# Reviewing a helical minibinder against ribosome-binding factor A

The target is ribosome-binding factor A from Dehalococcoides mccartyi, a member of a protein family that helps the small ribosomal subunit mature. The site spans strands of its β-sheet, the adjoining loops and a helix near the C-terminus. A 93-residue minibinder meets this surface with its first and third helices.

Target sequence: MSRRIKKLNQLFRADISALLQKEIRDPRLDTLLSVNEVDISEDMRHANVYVSHLAGDEHKDEILAALNAAAGFFRTEIAKKTDIRYMPVFHFVWDITIERGVRLNTLIDQVIHHQPED

Starting binder: DKEKLEKYKELLVEIYKEFREYVKEFEKKENSLDTLKENLKIMKKFKKKLKKIIKENPTDDDEAEKMENILLNQVNVFIRYLAKKIEKAKEQQ

The predicted pose of the binder on its target:
Amino acid sequence: MSRRIKKLNQLFRADISALLQKEIRDPRLDTLLSVNEVDISEDMRHANVYVSHLAGDEHKDEILAALNAAAGFFRTEIAKKTDIRYMPVFHFVWDITIERGVRLNTLIDQVIHHQPED
Amino acid sequence: DKEKLEKYKELLVEIYKEFREYVKEFEKKENSLDTLKENLKIMKKFKKKLKKIIKENPTDDDEAEKMENILLNQVNVFIRYLAKKIEKAKEQQ
């Protein structure tokens, strides 16, 4: 991954986060949404935007539907700030990085420590 | 080494569990303005402690770096959420 793309990933993450906090008025999209990572494709035509909600996954489908319906708005607003030849299309995806780690550790702990000391 | 990295990842998972439990408990109860201000102070101290832990455990492992960034971002999201609730509570006084 080029240094340019890594910097763009960080910039897009911050810009999308700011737009979510200040510009979005959809009631499905509240301030407990976290934009965790942006991953621009190698050809720069697509970017996966990884999100999660601090209160849990209960409204995951509604949140993703709202975010992806607003993808054009995010693309347009960020294009105003960014000097690149082609702005990637954004795809919002639910982030399970830490949740995946938590689940695996729990299963491992239960198998290894059938009778844990204290 | 691999054992130190694994222990560090386990620590990040435990910090995440603690943080998520704190958010869940906060959401269950009604908080006064004074309680909201105290929770904000607690979360700012938690953020400082988290940053110190990250600095003391330098790593180039991709998964650990993602976990660090996600955790910091989520703590920042909750700090902003608390600040917003405090402002709203002041307007209703």

Every structure here, and every gain, loss or tie, is computed rather than measured.

At the start, the binder's helix 1 lies against the target's I98, E99 and V102 and reaches L54 in a loop. Helix 3 runs from the target's E37 and T97 across the sheet to L32 and L54. Each mutant is built on and compared with the reference, meaning the best design so far.

## N73L

N73L is predicted to boost binding. The helix 3 asparagine only grazes the target's R13 and S34 through N36, whereas leucine rests against N36. A nonpolar side chain may fill this spot better than an amide with no firm partner. The binder's R20 also shifts from the target's L54 to a salt bridge with D57, and its V23 gains contact with A55. This mutant becomes the reference.

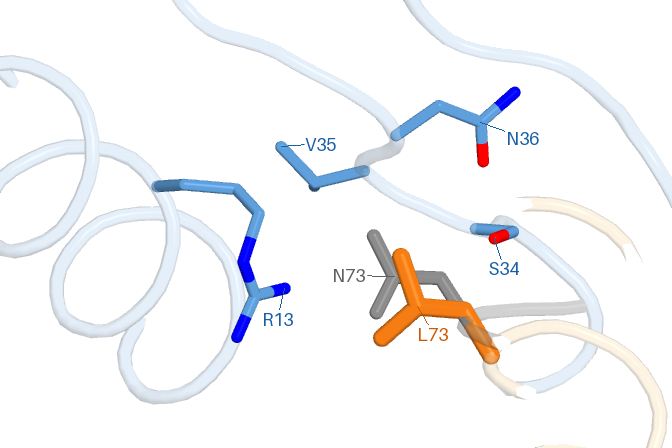
N73L near the target's R13, S34, V35 and N36, with the old side chain gray, the new one orange and target residues blue. In every panel, a dashed line is a polar contact in that particular model; only those that persist from model to model count as bonds in the text.

## K24E and Y81M

Together, K24E and Y81M bring a large predicted loss. In helix 1, K24 leans on the target's A55, while glutamate finds no lasting partner. In helix 3, methionine keeps the tyrosine's contact with target L32 and adds T31. The binder's R20 also loses its links to the H53 backbone and D57. Charge reversal near that acidic loop could be responsible, but the mutations cannot be separated. Neither is kept.

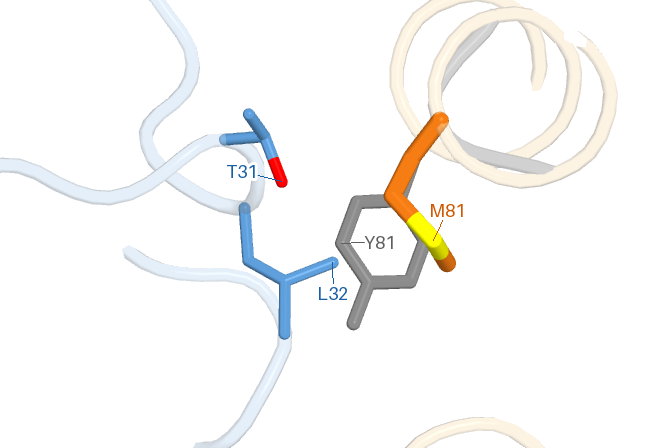
Y81M beside the target's T31 and L32, with the old binder overlaid on the new pose.

## V23L

Predicted affinity is much lower with V23L. Valine in helix 1 touches the target's L54 and A55, but leucine retains only L54. The binder's R20 again lets go of H53 and D57, and its Y16 loses packing against E99. Since both side chains are hydrophobic, the likely problem is shape: the longer one may disturb how the helix sits against the loop. Valine stays.

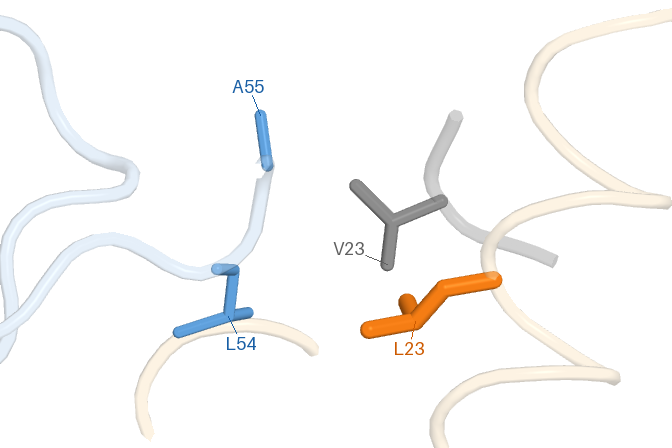
V23L with the target's L54 and A55.

## R20Y

R20Y is predicted to diminish binding. Arginine reaches from helix 1 to hydrogen-bond with the target's H53 backbone, touch G56 and form salt bridges with D57 and E99. Tyrosine keeps only the G56 contact. The binder's Y16 also parts from E99, and V23 from A55, suggesting that a rigid ring fits poorly here and unsettles its neighbors. The reference is unchanged.

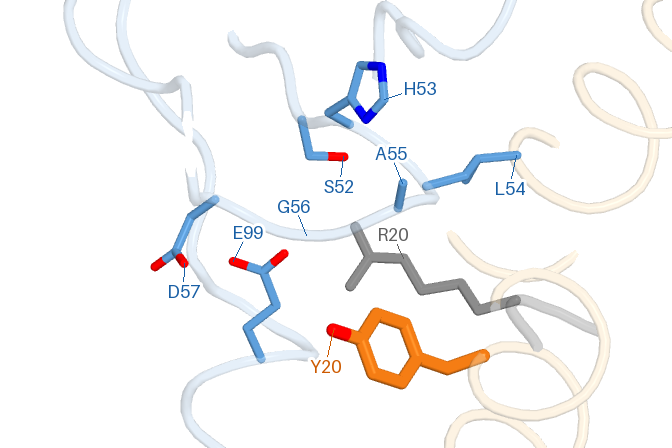
R20Y beside the target's S52 through D57 and E99.

## K17Y and V77W

The combination of K17Y and V77W gives a predicted loss. Position 17 in helix 1 stays marginal, brushing the target's V102 as lysine and E99 as tyrosine. In helix 3, V77 contacts target L32 and L54. Tryptophan gives up L32, reaches S17 and Q21, and hydrogen-bonds to the backbone of T31 and L33. These added contacts do not explain the loss, and neither mutation can be blamed alone. Both are dropped.

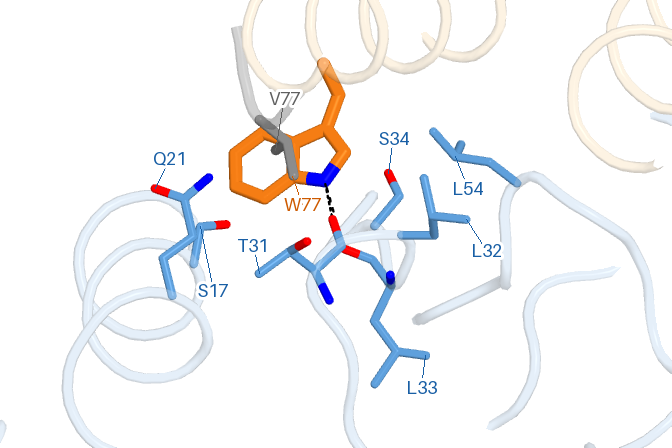
V77W among the target's S17, Q21, T31 through S34 and L54.

## F78L

F78L leaves predicted binding about the same. The helix 3 phenylalanine lies against the target's L32 and L54, while the smaller leucine scarcely reaches L54. The binder's R20 also loses its bonds to H53, D57 and E99. The tie hints that neither the ring nor those arginine interactions are essential. The reference keeps F78.

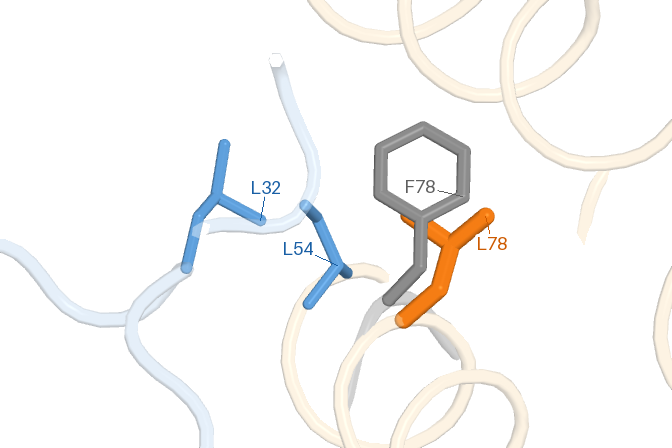
F78L with the target's L32 and L54.

## V77Q

V77Q yields a predicted gain. Valine offers only nonpolar contact with the target's L32 and L54. Glutamine keeps L54, lies against S34, and hydrogen-bonds to S34 and the backbone of T31 and L33. The binder's Q74 also gains contact with S34 and a hydrogen bond to N36, although hydrogen bonds from binder Y16 to E99 and binder K84 to Q21 disappear.

An amide can both donate and accept hydrogen bonds, which plausibly suits this exposed backbone. Tryptophan reached the same backbone in a losing double mutant, so those bonds alone may not suffice. Q77 joins L73 in the reference.

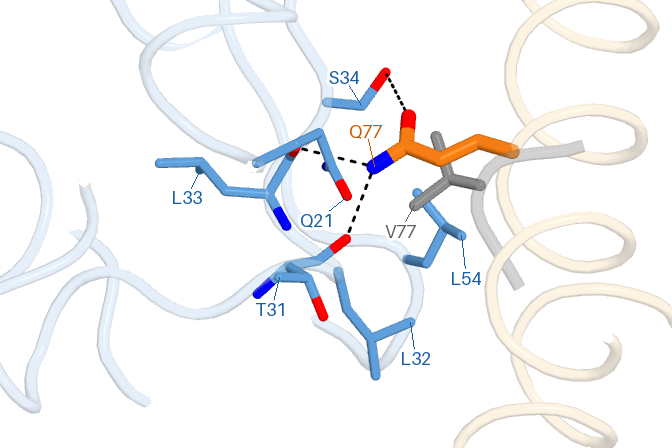
V77Q among the target's Q21, T31 through S34 and L54.

## M67V

With M67V, predicted affinity is lower. Both side chains contact the target's I98 from helix 3, and the binder's V13 now touches I98 as well, so the contacts offer no clear explanation. Valine's shorter reach or its weaker preference for helices might matter. Methionine is retained.

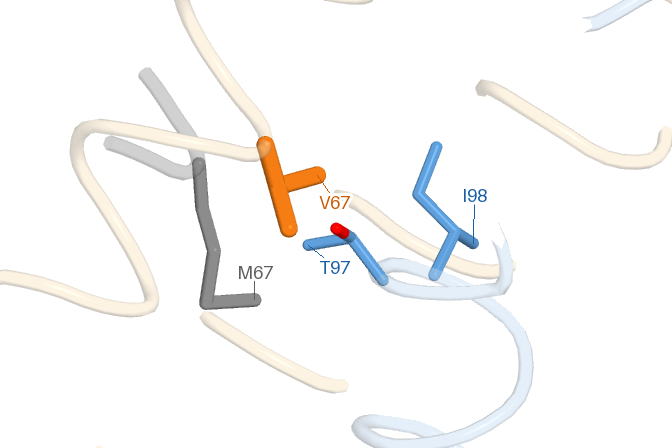
M67V next to the target's T97 and I98.

## Y81H

Y81H produces a predicted loss. Like tyrosine, histidine at this helix 3 position rests on the target's L32, and it adds a hydrogen bond to T31. The smaller, more polar ring may cover the leucine less well, though the contacts do not establish that. Y81 remains.

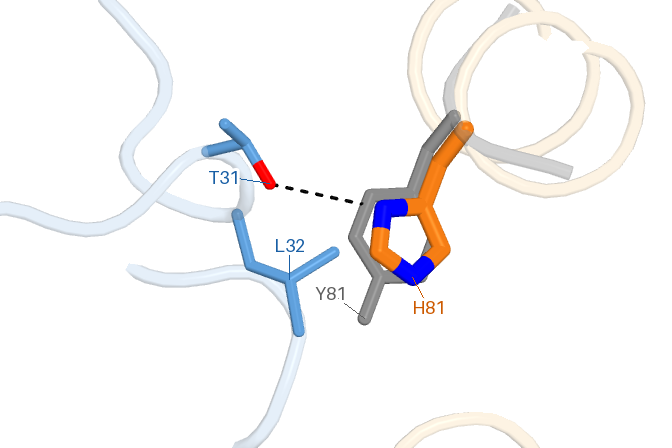
Y81H beside the target's T31 and L32.

## F78L in the Q77 background

On the updated reference, F78L again makes little predicted difference. Leucine loses target L32 and only skims L54. Elsewhere, the binder's L71 gains contact with I98, while its L73 and Q74 lose their interactions with N36. The position appears to tolerate a smaller hydrophobic residue without benefiting, and phenylalanine stays.

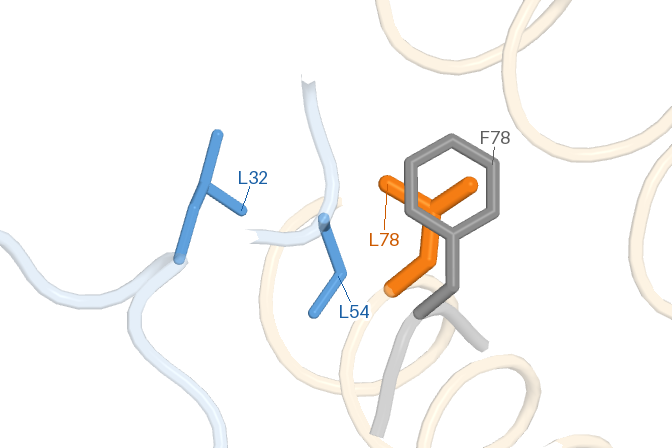
F78L in the Q77 background, with the target's L32 and L54.

## K66R

Predicted affinity is essentially unchanged by K66R. The helix 3 lysine forms a salt bridge with the target's E37 and touches T97. Arginine keeps these, lies along E37, and adds a salt bridge to D95 and a hydrogen bond to T97. Meanwhile, the binder's Q77 loses its hydrogen bond to S34. Either positive side chain seems to serve this acidic patch, and the mutant is not adopted.

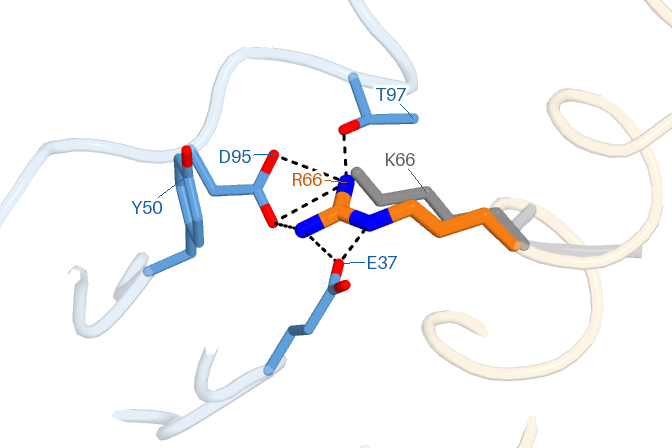
K66R among the target's E37, Y50, D95 and T97.

## R20Q and K66R

Pairing R20Q with K66R is predicted to boost binding. R66 engages the target's E37, D95 and T97 as it did alone. Glutamine at position 20 gives up arginine's salt bridges to D57 and E99 and its backbone hydrogen bonds to H53 and G56, sitting only lightly against the H53 to G56 stretch.

Because K66R alone was neutral, the gain points to R20Q or to the combination, although R20Q is not tested by itself. The lost contacts do not explain it. Perhaps a smaller, neutral side chain is easier to accommodate beside the loop. Both mutations enter the reference.

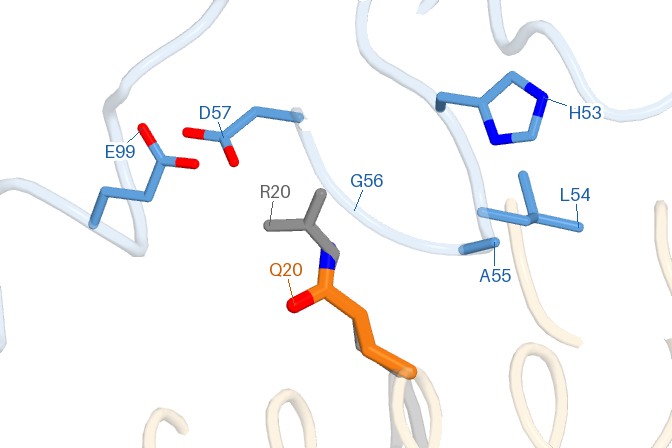
R20Q beside the target's H53 through D57 and E99.

## Y81H in the Q20 and R66 background

This time Y81H has no appreciable effect on predicted binding. Histidine preserves the contact with target L32, without the earlier hydrogen bond to T31. Any cost of the smaller ring therefore seems to depend on the rest of the design. The reference retains tyrosine.

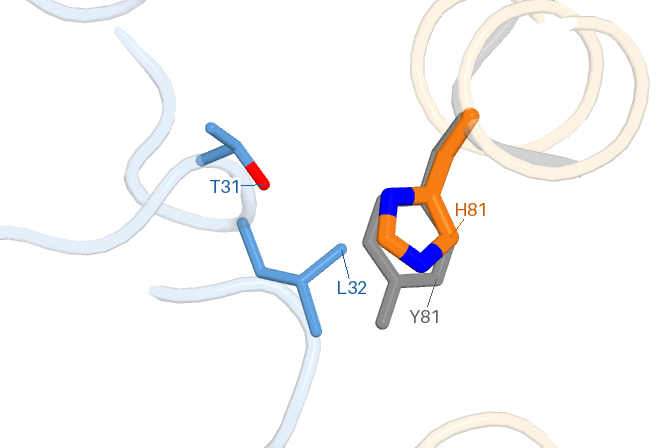
Y81H in the Q20 and R66 background, with the target's T31 and L32.

## I70N

I70N is predicted to diminish binding sharply. Isoleucine in the middle of helix 3 nestles against the target's N36, T97 and I98. Asparagine loses T97 and gains a hydrogen bond to D95, while the binder's R66 loses its D95 salt bridge and Q74 its bond to N36. A polar group here probably sacrifices hydrophobic burial and disrupts the neighboring polar network. I70 stays.

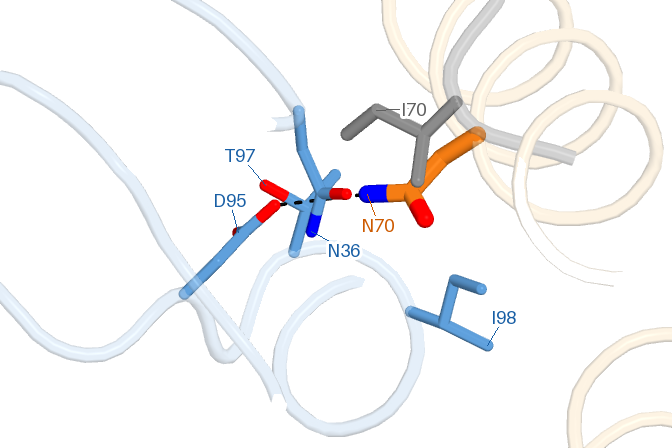
I70N among the target's N36, D95, T97 and I98.

## V23E and L71D

Introducing V23E and L71D causes a large predicted loss. In the reference, V23 contacts the target's L54 and A55, and L71 in helix 3 just brushes I98. The mutant cannot be placed reliably on the target, so its contacts are unknown. Either carboxylate could be costly in a nonpolar setting, and aspartate could also destabilize the helix. Both are discarded.

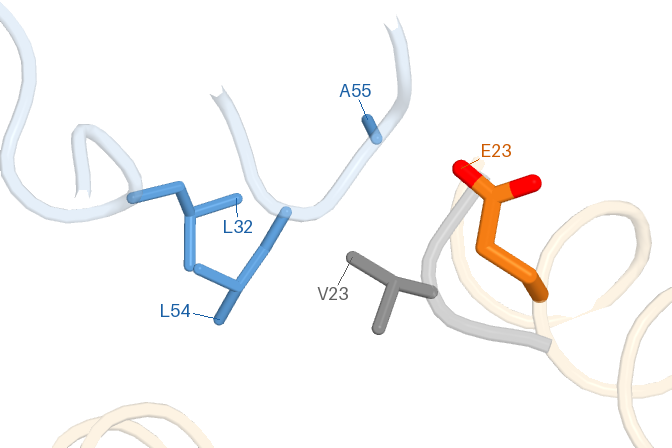
V23E near the target's L32, L54 and A55, with the mutant overlaid on the earlier design's pose.

## R66E

R66E lowers predicted affinity. Glutamate still touches and hydrogen-bonds to the target's T97, and it finds a salt bridge with R103. However, it places negative charge beside E37 and D95, both partners of the arginine. Repulsion is the likely cost, consistent with lysine and arginine performing alike. R66 is kept.

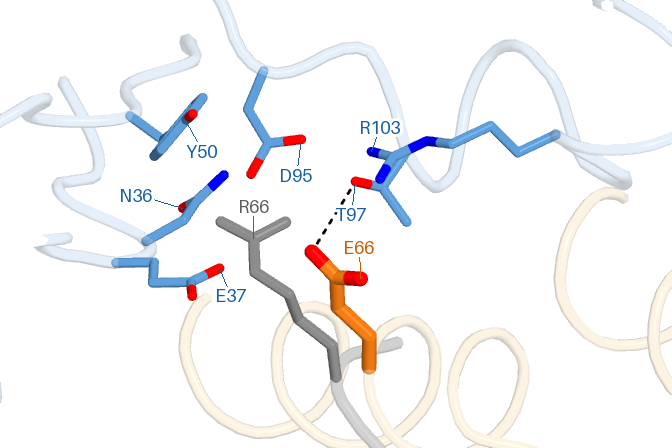
R66E among the target's N36, E37, Y50, D95, T97 and R103.

## L73W and Y81N

A predicted loss follows from L73W with Y81N. Tryptophan trades leucine's contact with target N36 for contact with R13 and a hydrogen bond to the V35 backbone. Asparagine trades tyrosine's contact with L32 for a hydrogen bond to the T31 backbone. The binder's Q77 also leaves L54, while V23 gains L32. The new bonds may not repay the lost packing, but each mutation's share is unknown. The reference stands.

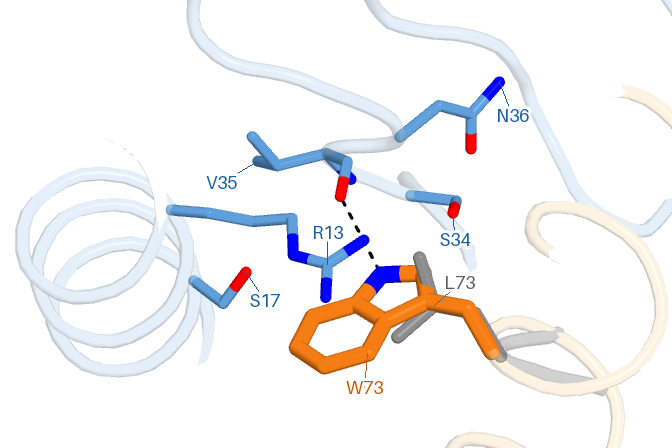
L73W beside the target's R13, S17, S34, V35 and N36.

## Q20Y

Predicted affinity is far lower with Q20Y. Where glutamine only skirts the target's loop, tyrosine presses against A55 and G56, and the binder's R66 loses its packing against E37. Tyrosine has now fared worse than both arginine and glutamine, which supports the inference that this spot is unsuited to a bulky ring. Q20 remains.

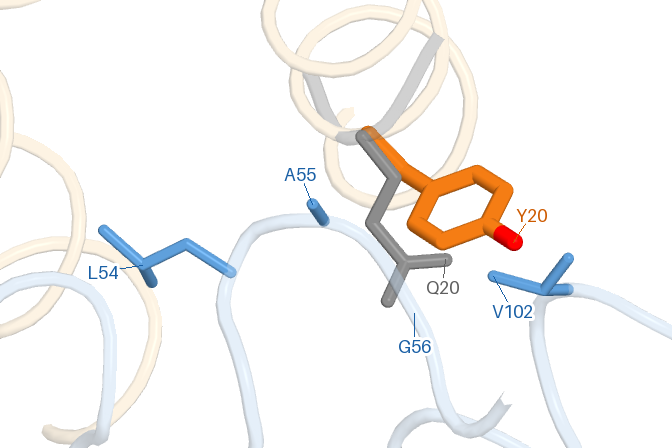
Q20Y near the target's L54, A55, G56 and V102, with the old binder overlaid on the new pose.

## Q74L

Q74L is predicted to diminish binding. From helix 3, glutamine contacts the target's S34 and L54 and hydrogen-bonds to N36 and S52. Leucine keeps only L54, probably leaving polar groups on the sheet without partners. Glutamine is retained.

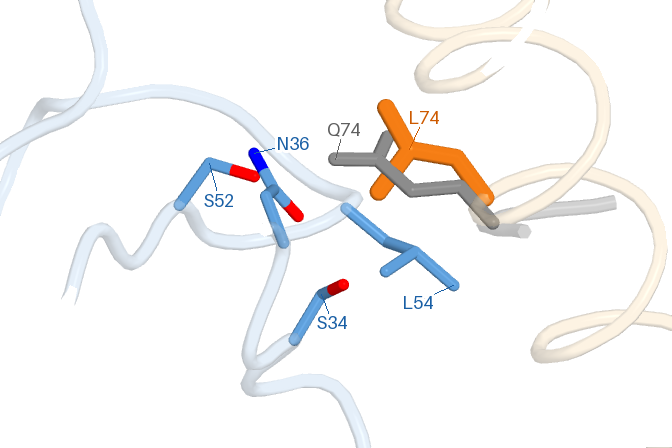
Q74L among the target's S34, N36, S52 and L54.

## The final design

The best design carries R20Q, K66R, N73L and V77Q. Its predicted binding is far better than that of the start, and its interface is modelled with confidence.

Final binder: DKEKLEKYKELLVEIYKEFQEYVKEFEKKENSLDTLKENLKIMKKFKKKLKKIIKENPTDDDEAERMENILLLQVNQFIRYLAKKIEKAKEQQ

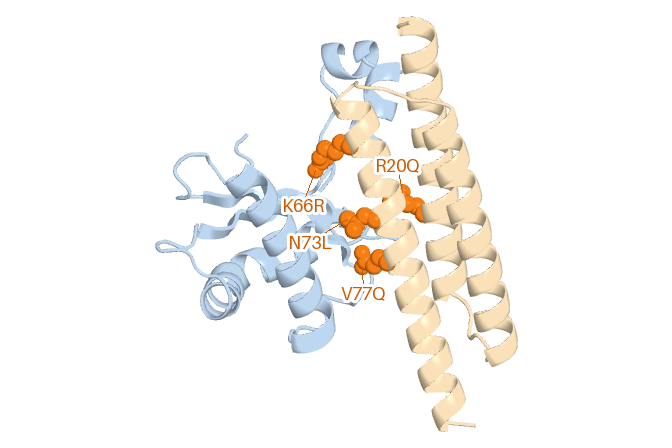
The final complex, with the target pale blue, the binder pale orange and side chains that differ from the start shown as orange spheres.

## What the predictions favor

The models favor hydrophobic cover at both ends of the site. The binder's F19, V23, F78 and Y81 gather around the target's L32 and L54, while V13, Y16, K17, M67 and I70 meet I98 and V102. Among single mutations, replacing V23 or I70 is especially costly, which argues for a compact nonpolar side chain at 23 and a hydrophobic one at 70. Methionine is preferred to valine at 67. Position 78 tolerates leucine, and nothing tried improves on tyrosine at 81.

Across the sheet, the predictions favor glutamines at binder positions 74 and 77, bonding to the target's S34, N36 and S52 and the backbone of T31 and L33, with leucine at 73 against N36. Position 66 is best kept positive, facing E37 and D95. At 20, glutamine is favored, at least alongside R66.

They disfavor tyrosine at 20, leucine at 23 or 74, asparagine at 70 and negative charge at 66. Tryptophan at 73 or 77 and acidic residues at 23, 24 or 71 appear only in losing double mutants, so they warrant caution. Extra hydrogen bonds and salt bridges do not reliably raise predicted affinity here, and are best sought where they leave the hydrophobic fit intact.